Target, a DUF2383 domain-containing protein from Nevskiaceae: MSTPDTISLLNRLIVAEKNGESALRAAAEEAHHDDLRDALMEYSRFFAASARELQDAVRALGGTPAALGTFGNTLHRTWMHLKAAALGRDERVILDEVESDESTAEALLADAVTWDTPPHIQALLKRQYEGARQRHQAVRRWRQQLDRAA

Starting minibinder: LREALEEFLDAIEETIDEYEEVKDEPVDPDEIDALNEHYLNQAKRRLGDIDEDAIDDAEDYAEEHPDKIDSIIYILEAMADIVRKLLA

Predicted complex (target, then binder):
């Protein structure tokens, strides 16, 4: 796989991971319970750190990391607020929306690990994919806890 | 609910204005392609059940103009139009 193809793949992931950061931050702003809000912020910081790792990898390959991918924060915040307002501020709705965003990022990472990238990029993508899977499972466990509490 | 819908519309319009300010700047075509994919996915997930045809038209535009920020703006304007119809 060529270096330009690797840079293109990483830039698509950077956009997806910055989206995940924004979505989780927006969800945390709507959360009612302190422990859920803290968890969502932690997951948001994981996405932010993951995006920085990919940006560094793009620079090391001689590419330019995606530069425009931060314009969506207000969109996520207002969308999440709209969903909460429309559906009674139910944290289950917030978590279903977050799980949808996490599934998108996880799917892109699942695809990315199948590409023939340089070994150190492959190792990075596999670590990020496993982290995304674990975070997705954690969101499902939070969702299940809310069902049992209801 | 109407207030939250208006806030969402304002956010879409603000995002459009941000891309309008940079639409003539040189941007890596791969980044534009990634952003088109991102905003199309958001539009389909959030608003696809309301007006699938408007989003399909935006997807067709982006496929015809894959290296231009105008495609991102077109997708965002399709989203804004859907929300304006809901507010009407």
């Amino acid at each position: 796989m060529s270096t330009p193809d690797t840079i293109s793949l990483l830039n698509r992931l950077i956009v997806a991971e910055k989206n995940g950061e924004s979505a989780l931050r927006a969800a945390a702003e709507e959360a009612h319970h302190d422990d859920l809000r803290d968890a969502l912020m932690e997951y948001s910081r994981f996405f932010a750190a993951s995006a920085r790792e990919l940006q560094d990898a793009v620079r090391a390959l001689g590419g330019t990391p995606a530069a425009l991918g931060t314009f969506g924060n207000t969109l996520h915040r207002t969308w999440m607020h709209l969903k909460a307002a429309a559906l009674g501020r139910d944290e289950r709705v917030i978590l279903d929306e977050v799980e949808s965003d996490e599934s998108t990022a996880e799917a892109l990472l699942a695809d990315a690990v199948t590409w023939d990238t340089p070994p150190h990029i492959q190792a990075l993508l596999k670590r990020q994919y496993e982290g995304a899977r674990q975070r997705h499972q954690a969101v499902r466990r939070w969702r299940q806890q809310l069902d049992r509490a209801a | 609910l109407r207030e939250a819908l208006e806030e969402f519309l304002d956010a879409i319009e603000e995002t459009i204005d941000e891309y309008e300010e940079v639409k003539d700047e040189p941007v890596d075509p791969d980044e534009i392609d990634a952003l088109n994919e991102h905003y199309l996915n958001q539009a389909k997930r959030r608003l696809g059940d309301i007006d699938e045809d408007a989003i399909d038209d935006a997807e067709d535009y982006a496929e015809e103009h894959p290296d231009k920020i105008d495609s991102i703006i077109y997708i965002l304007e399709a989203m804004a139009d859907i929300v304006r119809k809901l507010l009407a």

All structures and binding outcomes here were computed, not measured.

## Design 1: Y19F

Against the target, the Y19F variant was predicted to perform better than the starting binder. Both rings, on binder helix 1, lay against target L68 and F71, so shedding the hydroxyl may have suited this nonpolar patch. Elsewhere, binder Y39 gained a hydrogen bond to the target F71 backbone, while binder Q42 and R46 lost theirs to target H76. The change was kept.

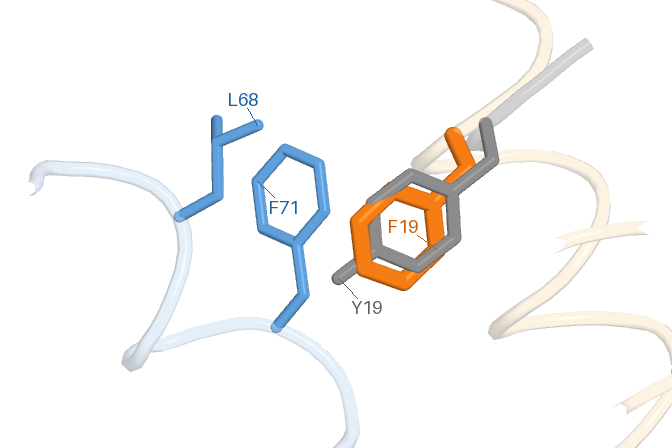
Y19F, with the old side chain in gray, the new one in orange and target L68 and F71 in blue. Each close-up shows one of several predicted models, with close polar atoms joined by dashes; only those that persist from model to model count as bonds in the text.

## Design 2: A4L

When A4L went into the binder, predicted affinity rose. This helix 1 position touched target L82 before and after, and leucine may have offered it more nonpolar surface. However, binder E14 and D28 also gained hydrogen bonds to target T74 and N11, so the benefit was not necessarily local. A4L was carried forward.

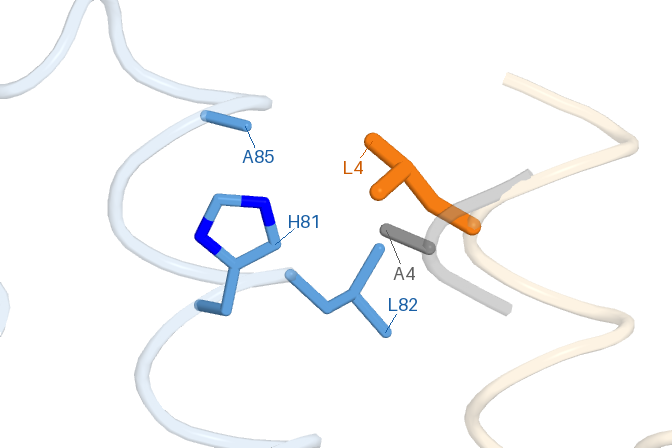
A4L beside target H81, L82 and A85.

## Design 3: A34I

Judged against the best design so far, A34I conferred diminished binding in the prediction. On binder helix 2, isoleucine kept alanine's contacts with target R12 and V15 and also reached L108, but binder D28 lost its bond to target N11. The branched side chain may have crowded a close approach between the helices. Alanine stayed.

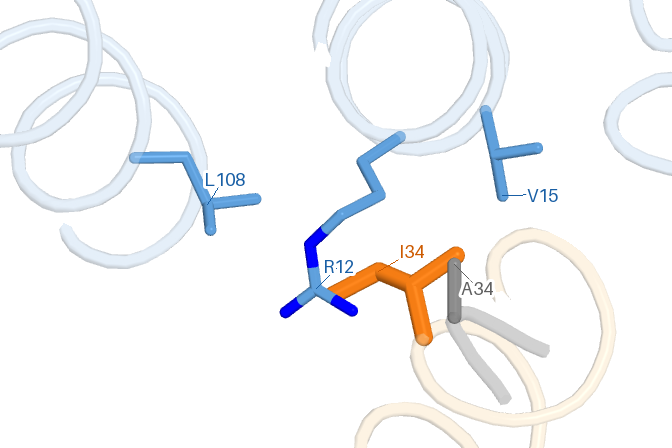
A34I with target R12, V15 and L108.

## Design 4: L5D

With L5D made, the binder was expected to bind worse. The helix 1 leucine had only grazed target L82, and aspartate made no lasting target contact. The contacts explained little, though a charge may have been unwelcome in these nonpolar surroundings. The change was dropped.

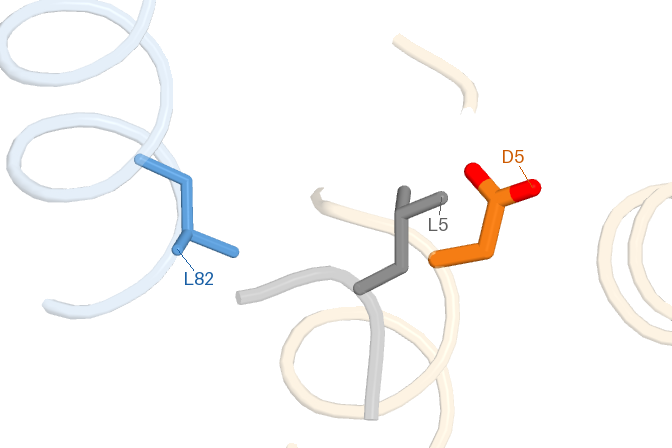
L5D near target L82.

## Design 5: E31D

I'd call E31D a loser for predicted binding, by a wide margin. On binder helix 2, glutamate had rested against target A66 and L68 and hydrogen-bonded to the backbone of A67 and L68. Aspartate retained only the A66 contact. With the same charge but one methylene fewer, it probably could not reach that backbone. Glutamate was retained.

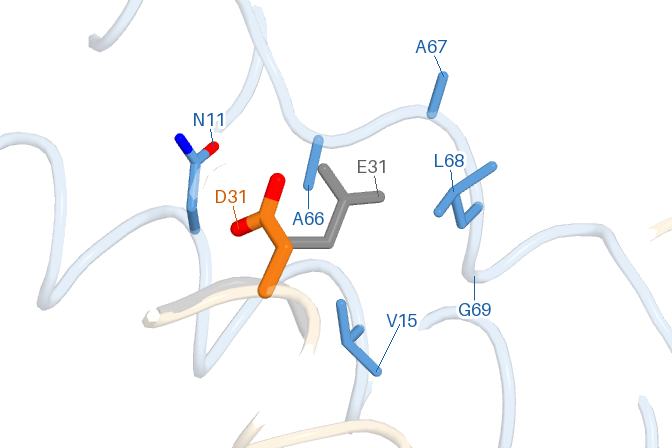
E31D with target A66, A67, L68 and their neighbors.

## Design 6: Q42L/R46W

The Q42L/R46W variant was modelled as performing better against the target than the best design so far. On binder helix 2, R46 had touched only target W79, whereas tryptophan lay against L75, H76 and W79 and hydrogen-bonded to E97. Binder position 42 stayed marginal, brushing target D101 as glutamine and H76 as leucine. The broad indole ring, with its NH donor, plausibly suited this mixed surface, but neither change was tested alone. Both were kept.

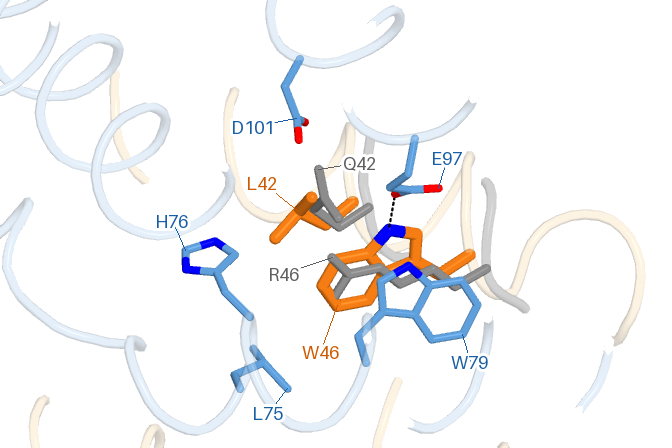
Q42L/R46W with target L75, H76, W79, E97 and D101.

## Design 7: R45H

When R45H was introduced, computed affinity fell. The helix 2 arginine had formed salt bridges with target E97 and D101 and touched S100. Histidine managed just a hydrogen bond to E97, and binder W46 lost its own bond to that residue. A shorter, mostly neutral side chain seemed a poor partner for this acidic pair, and arginine stayed.

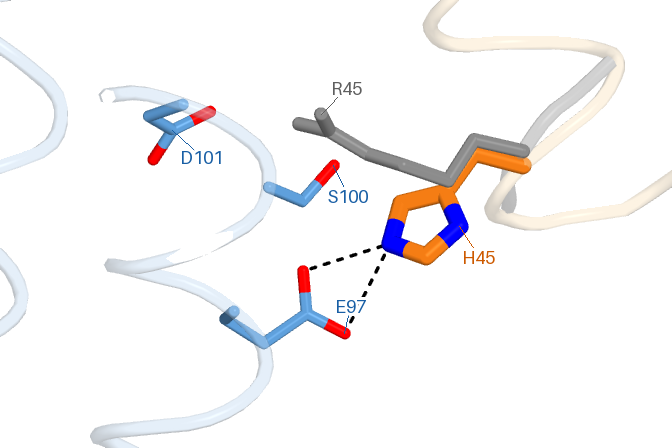
R45H with target E97, S100 and D101.

## Design 8: L4A

Judged against the best design so far, L4A conferred no real change in predicted binding. Alanine on helix 1 still met target L82, and binder L1 picked up target A86. Leucine's earlier advantage therefore did not recur in this background, perhaps because other contacts compensated. The binder kept L4.

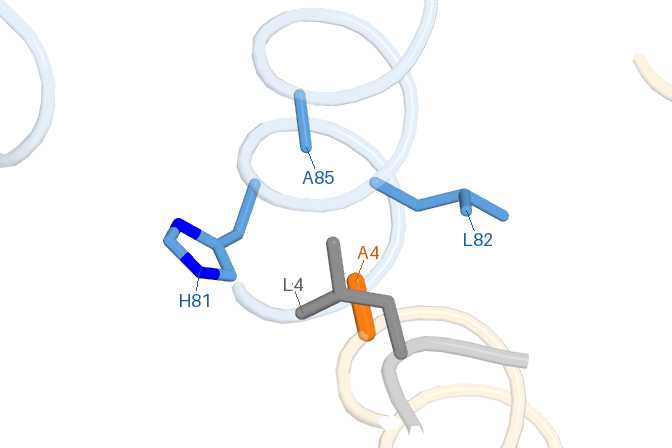
L4A beside target H81, L82 and A85.

## Design 9: E37A

With E37A made, the binder was predicted to bind about equally well. Alanine gave up the salt bridge from helix 2 to target R12. Solvent-exposed salt bridges often contribute little because water competes for both charges, which may have applied here. The change was not adopted.

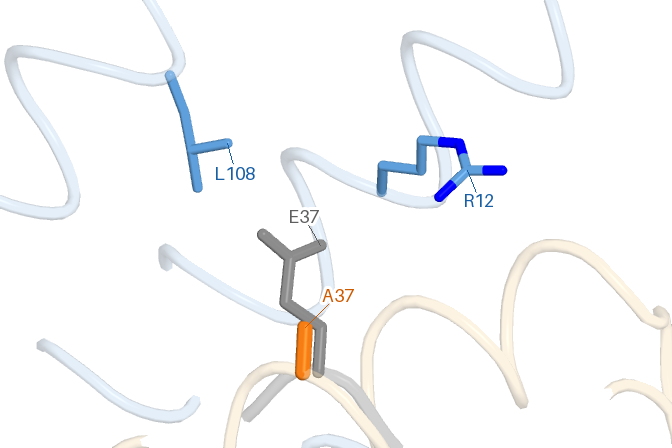
E37A with target R12 and L108.

## Design 10: D28G

I'd call D28G neutral for modelled binding. The aspartate, in the binder loop before helix 2, had hydrogen-bonded to target N11, while glycine had no persistent partner. That bond appeared dispensable, or was offset by new contacts from binder L1 and L4. Aspartate remained.

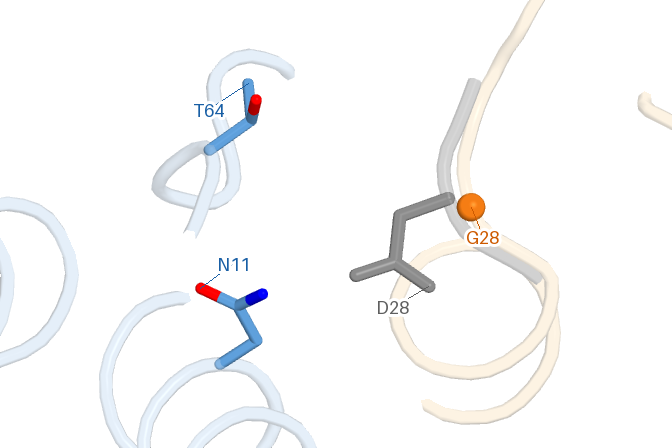
D28G near target N11 and T64.

## Design 11: V27I

Against the target, the V27I variant was predicted to perform on par with the best design so far. Either side chain in this binder loop leaned on target L68, and the extra carbon found no new partner. Valine apparently sufficed and was kept.

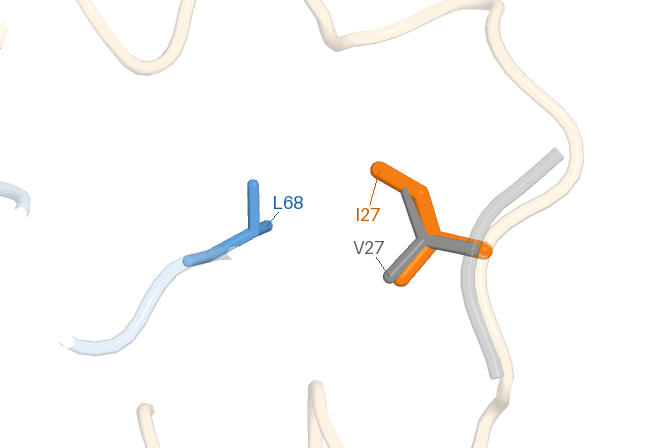
V27I beside target L68.

## Design 12: L35R

When L35R was put into the binder, predicted affinity dropped. The helix 2 leucine had nestled against target V15 and L68. Arginine still touched L68 and added a hydrogen bond to its backbone, but lost V15. That loss, or placing a charge among nonpolar groups, probably outweighed the new bond. The change was rejected.

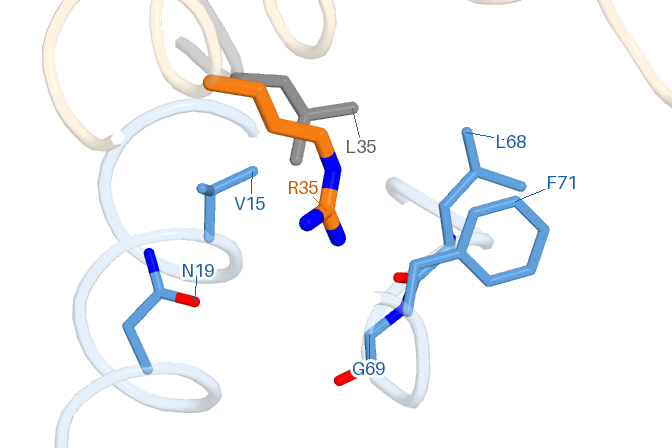
L35R with target V15, N19, L68, G69 and F71.

## Design 13: L35M

Compared with the best design so far, L35M left computed binding essentially unchanged. Unlike arginine, methionine preserved leucine's contacts with both target V15 and L68, suggesting that nonpolar character mattered more here than exact shape. Leucine stayed.

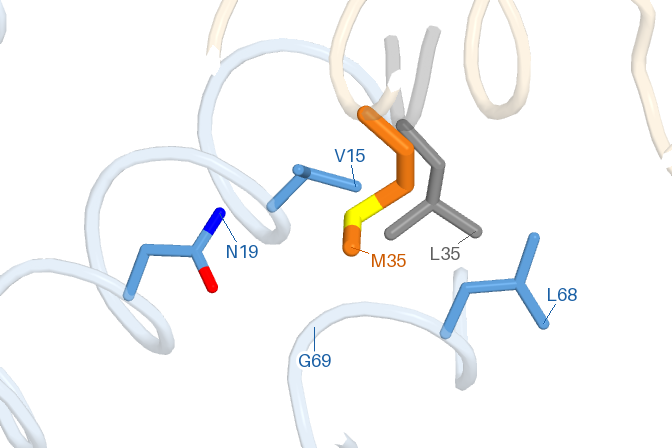
L35M with target V15, N19, L68 and G69.

## Design 14: T15H

With T15H in place, the binder was expected to bind about as well as before. On helix 1, threonine had skimmed target G72 and L75, whereas histidine settled against F71. Binder E14 and E18 lost hydrogen bonds to target T74 and the G72 backbone, possibly cancelling any gain. The change was set aside.

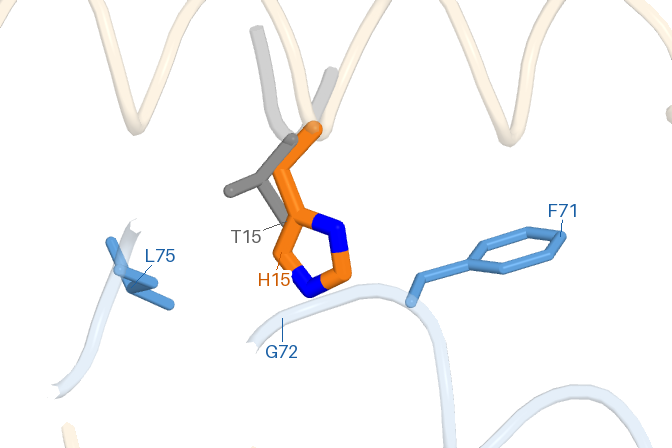
T15H with target F71, G72 and L75.

## Design 15: L4A/I16R

I'd call L4A/I16R a draw for predicted binding. On binder helix 1, position 4 again touched target L82 with either side chain, while neither isoleucine nor arginine at position 16 engaged the target consistently. The result matched L4A alone, suggesting that I16R did little. Neither was carried forward.

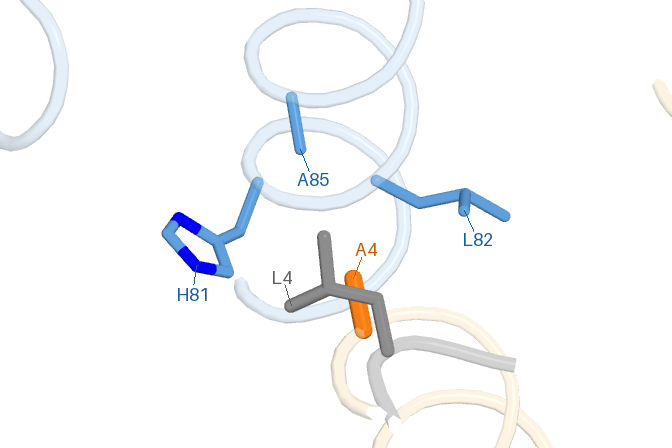
The L4A change near target H81, L82 and A85.

## Design 16: F8Y/Y39Q

Against the target, the F8Y/Y39Q variant was computed to perform worse than the best design so far. On binder helix 1, Y8 kept phenylalanine's contacts with target L75, W79 and L82 and added T78. On helix 2, Q39 scarcely reached target L75, where Y39 had rested, and neighboring binder H38 lost its hydrogen bond to target H76. Losing the Y39 ring was a plausible cause, though not isolated. Both changes were discarded.

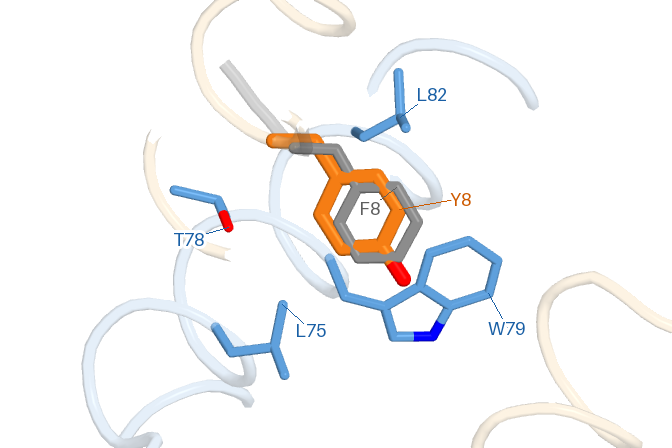
F8Y with target L75, T78, W79 and L82.

## Design 17: E18Q

When E18Q went into helix 1, modelled affinity held. Like glutamate, glutamine lay against target F71 and hydrogen-bonded to the G72 backbone, so the negative charge seemed unnecessary. The binder kept E18.

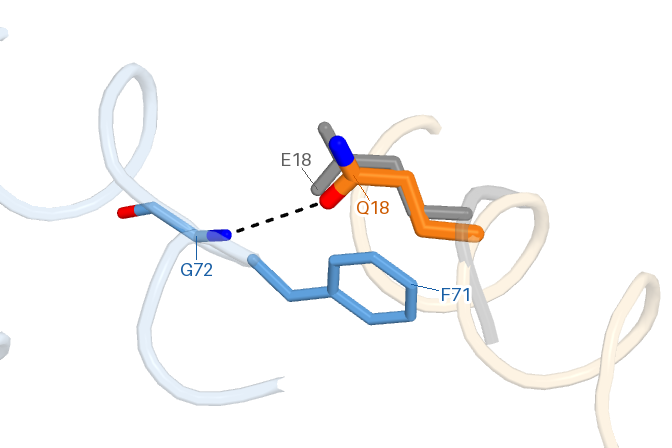
E18Q beside target F71 and G72.

## Design 18: I69V

Judged against the best design so far, I69V made no appreciable difference to predicted binding. The isoleucine on binder helix 4 had only a glancing contact with target L68, and valine had no stable one, consistent with a peripheral position. The change was not kept.

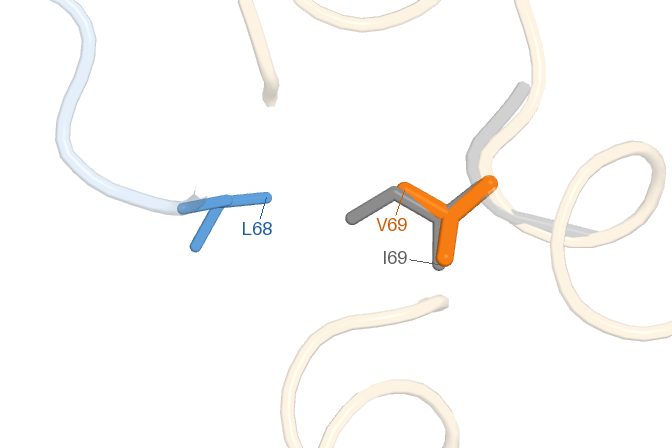
I69V near target L68.

## Design 19: F8Y/A11G

With F8Y/A11G made, the binder was predicted to bind about equally well. On helix 1, Y8 held on to target W79 and L82 but traded L75 for T78. Binder G11 only brushed target T74, L75 and T78, where alanine had sat snugly. Tolerance of tyrosine here hinted that Y39Q had been the costly part of design 16. Neither change was adopted.

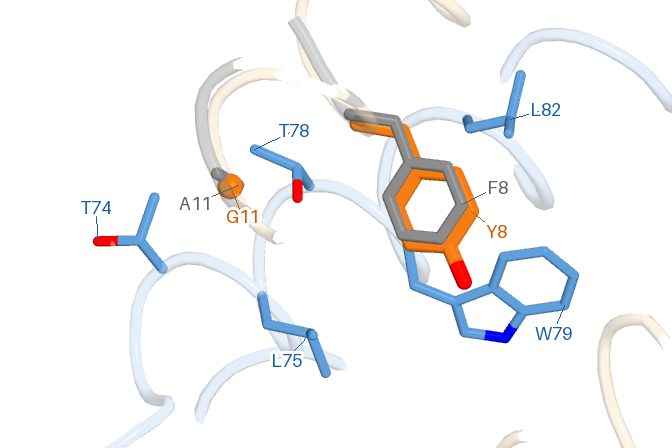
F8Y/A11G with target T74, L75, T78, W79 and L82.

## Final design

The best overall was design 6, which carried A4L/Y19F/Q42L/R46W. It was predicted to bind far better than the starting binder, and its interface was modelled with confidence.

Final sequence: LRELLEEFLDAIEETIDEFEEVKDEPVDPDEIDALNEHYLNLAKRWLGDIDEDAIDDAEDYAEEHPDKIDSIIYILEAMADIVRKLLA

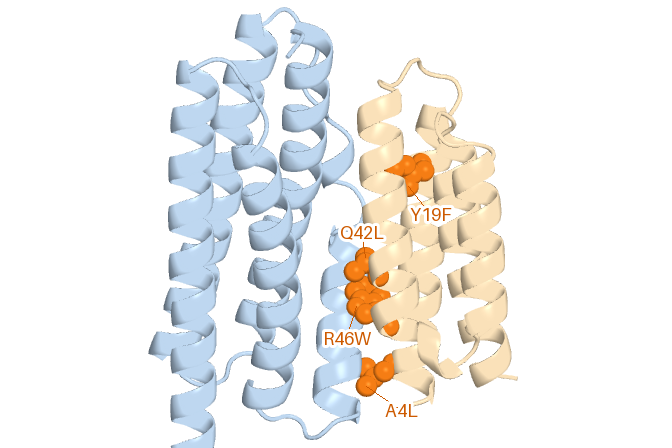
The final complex, with the target in pale blue, the binder in pale orange and side chains that differ from the start as orange spheres.

## What the target wanted

The predictions favored nonpolar coverage of two target regions. Target L75, W79 and L82 took large hydrophobic or aromatic side chains, chiefly binder F8, I12, Y39 and W46, the last introduced together with L42. Target V15, L68 and F71 were covered by binder F19, V22, V27 and L35, with phenylalanine preferred to tyrosine at 19, and leucine or methionine serving at 35.

They also favored two long polar side chains on the binder: E31 to reach the backbone of target A67 and L68, and R45 to pair with target E97 and D101. The charges on binder E18, D28 and E37 each appeared expendable, and leucine's edge over alanine at 4 depended on the background.

Above all, the predictions argued against shortening binder E31. They also disfavored histidine at 45, isoleucine's bulk at 34, aspartate at 5, arginine at 35 and, less certainly, loss of the aromatic ring at 39.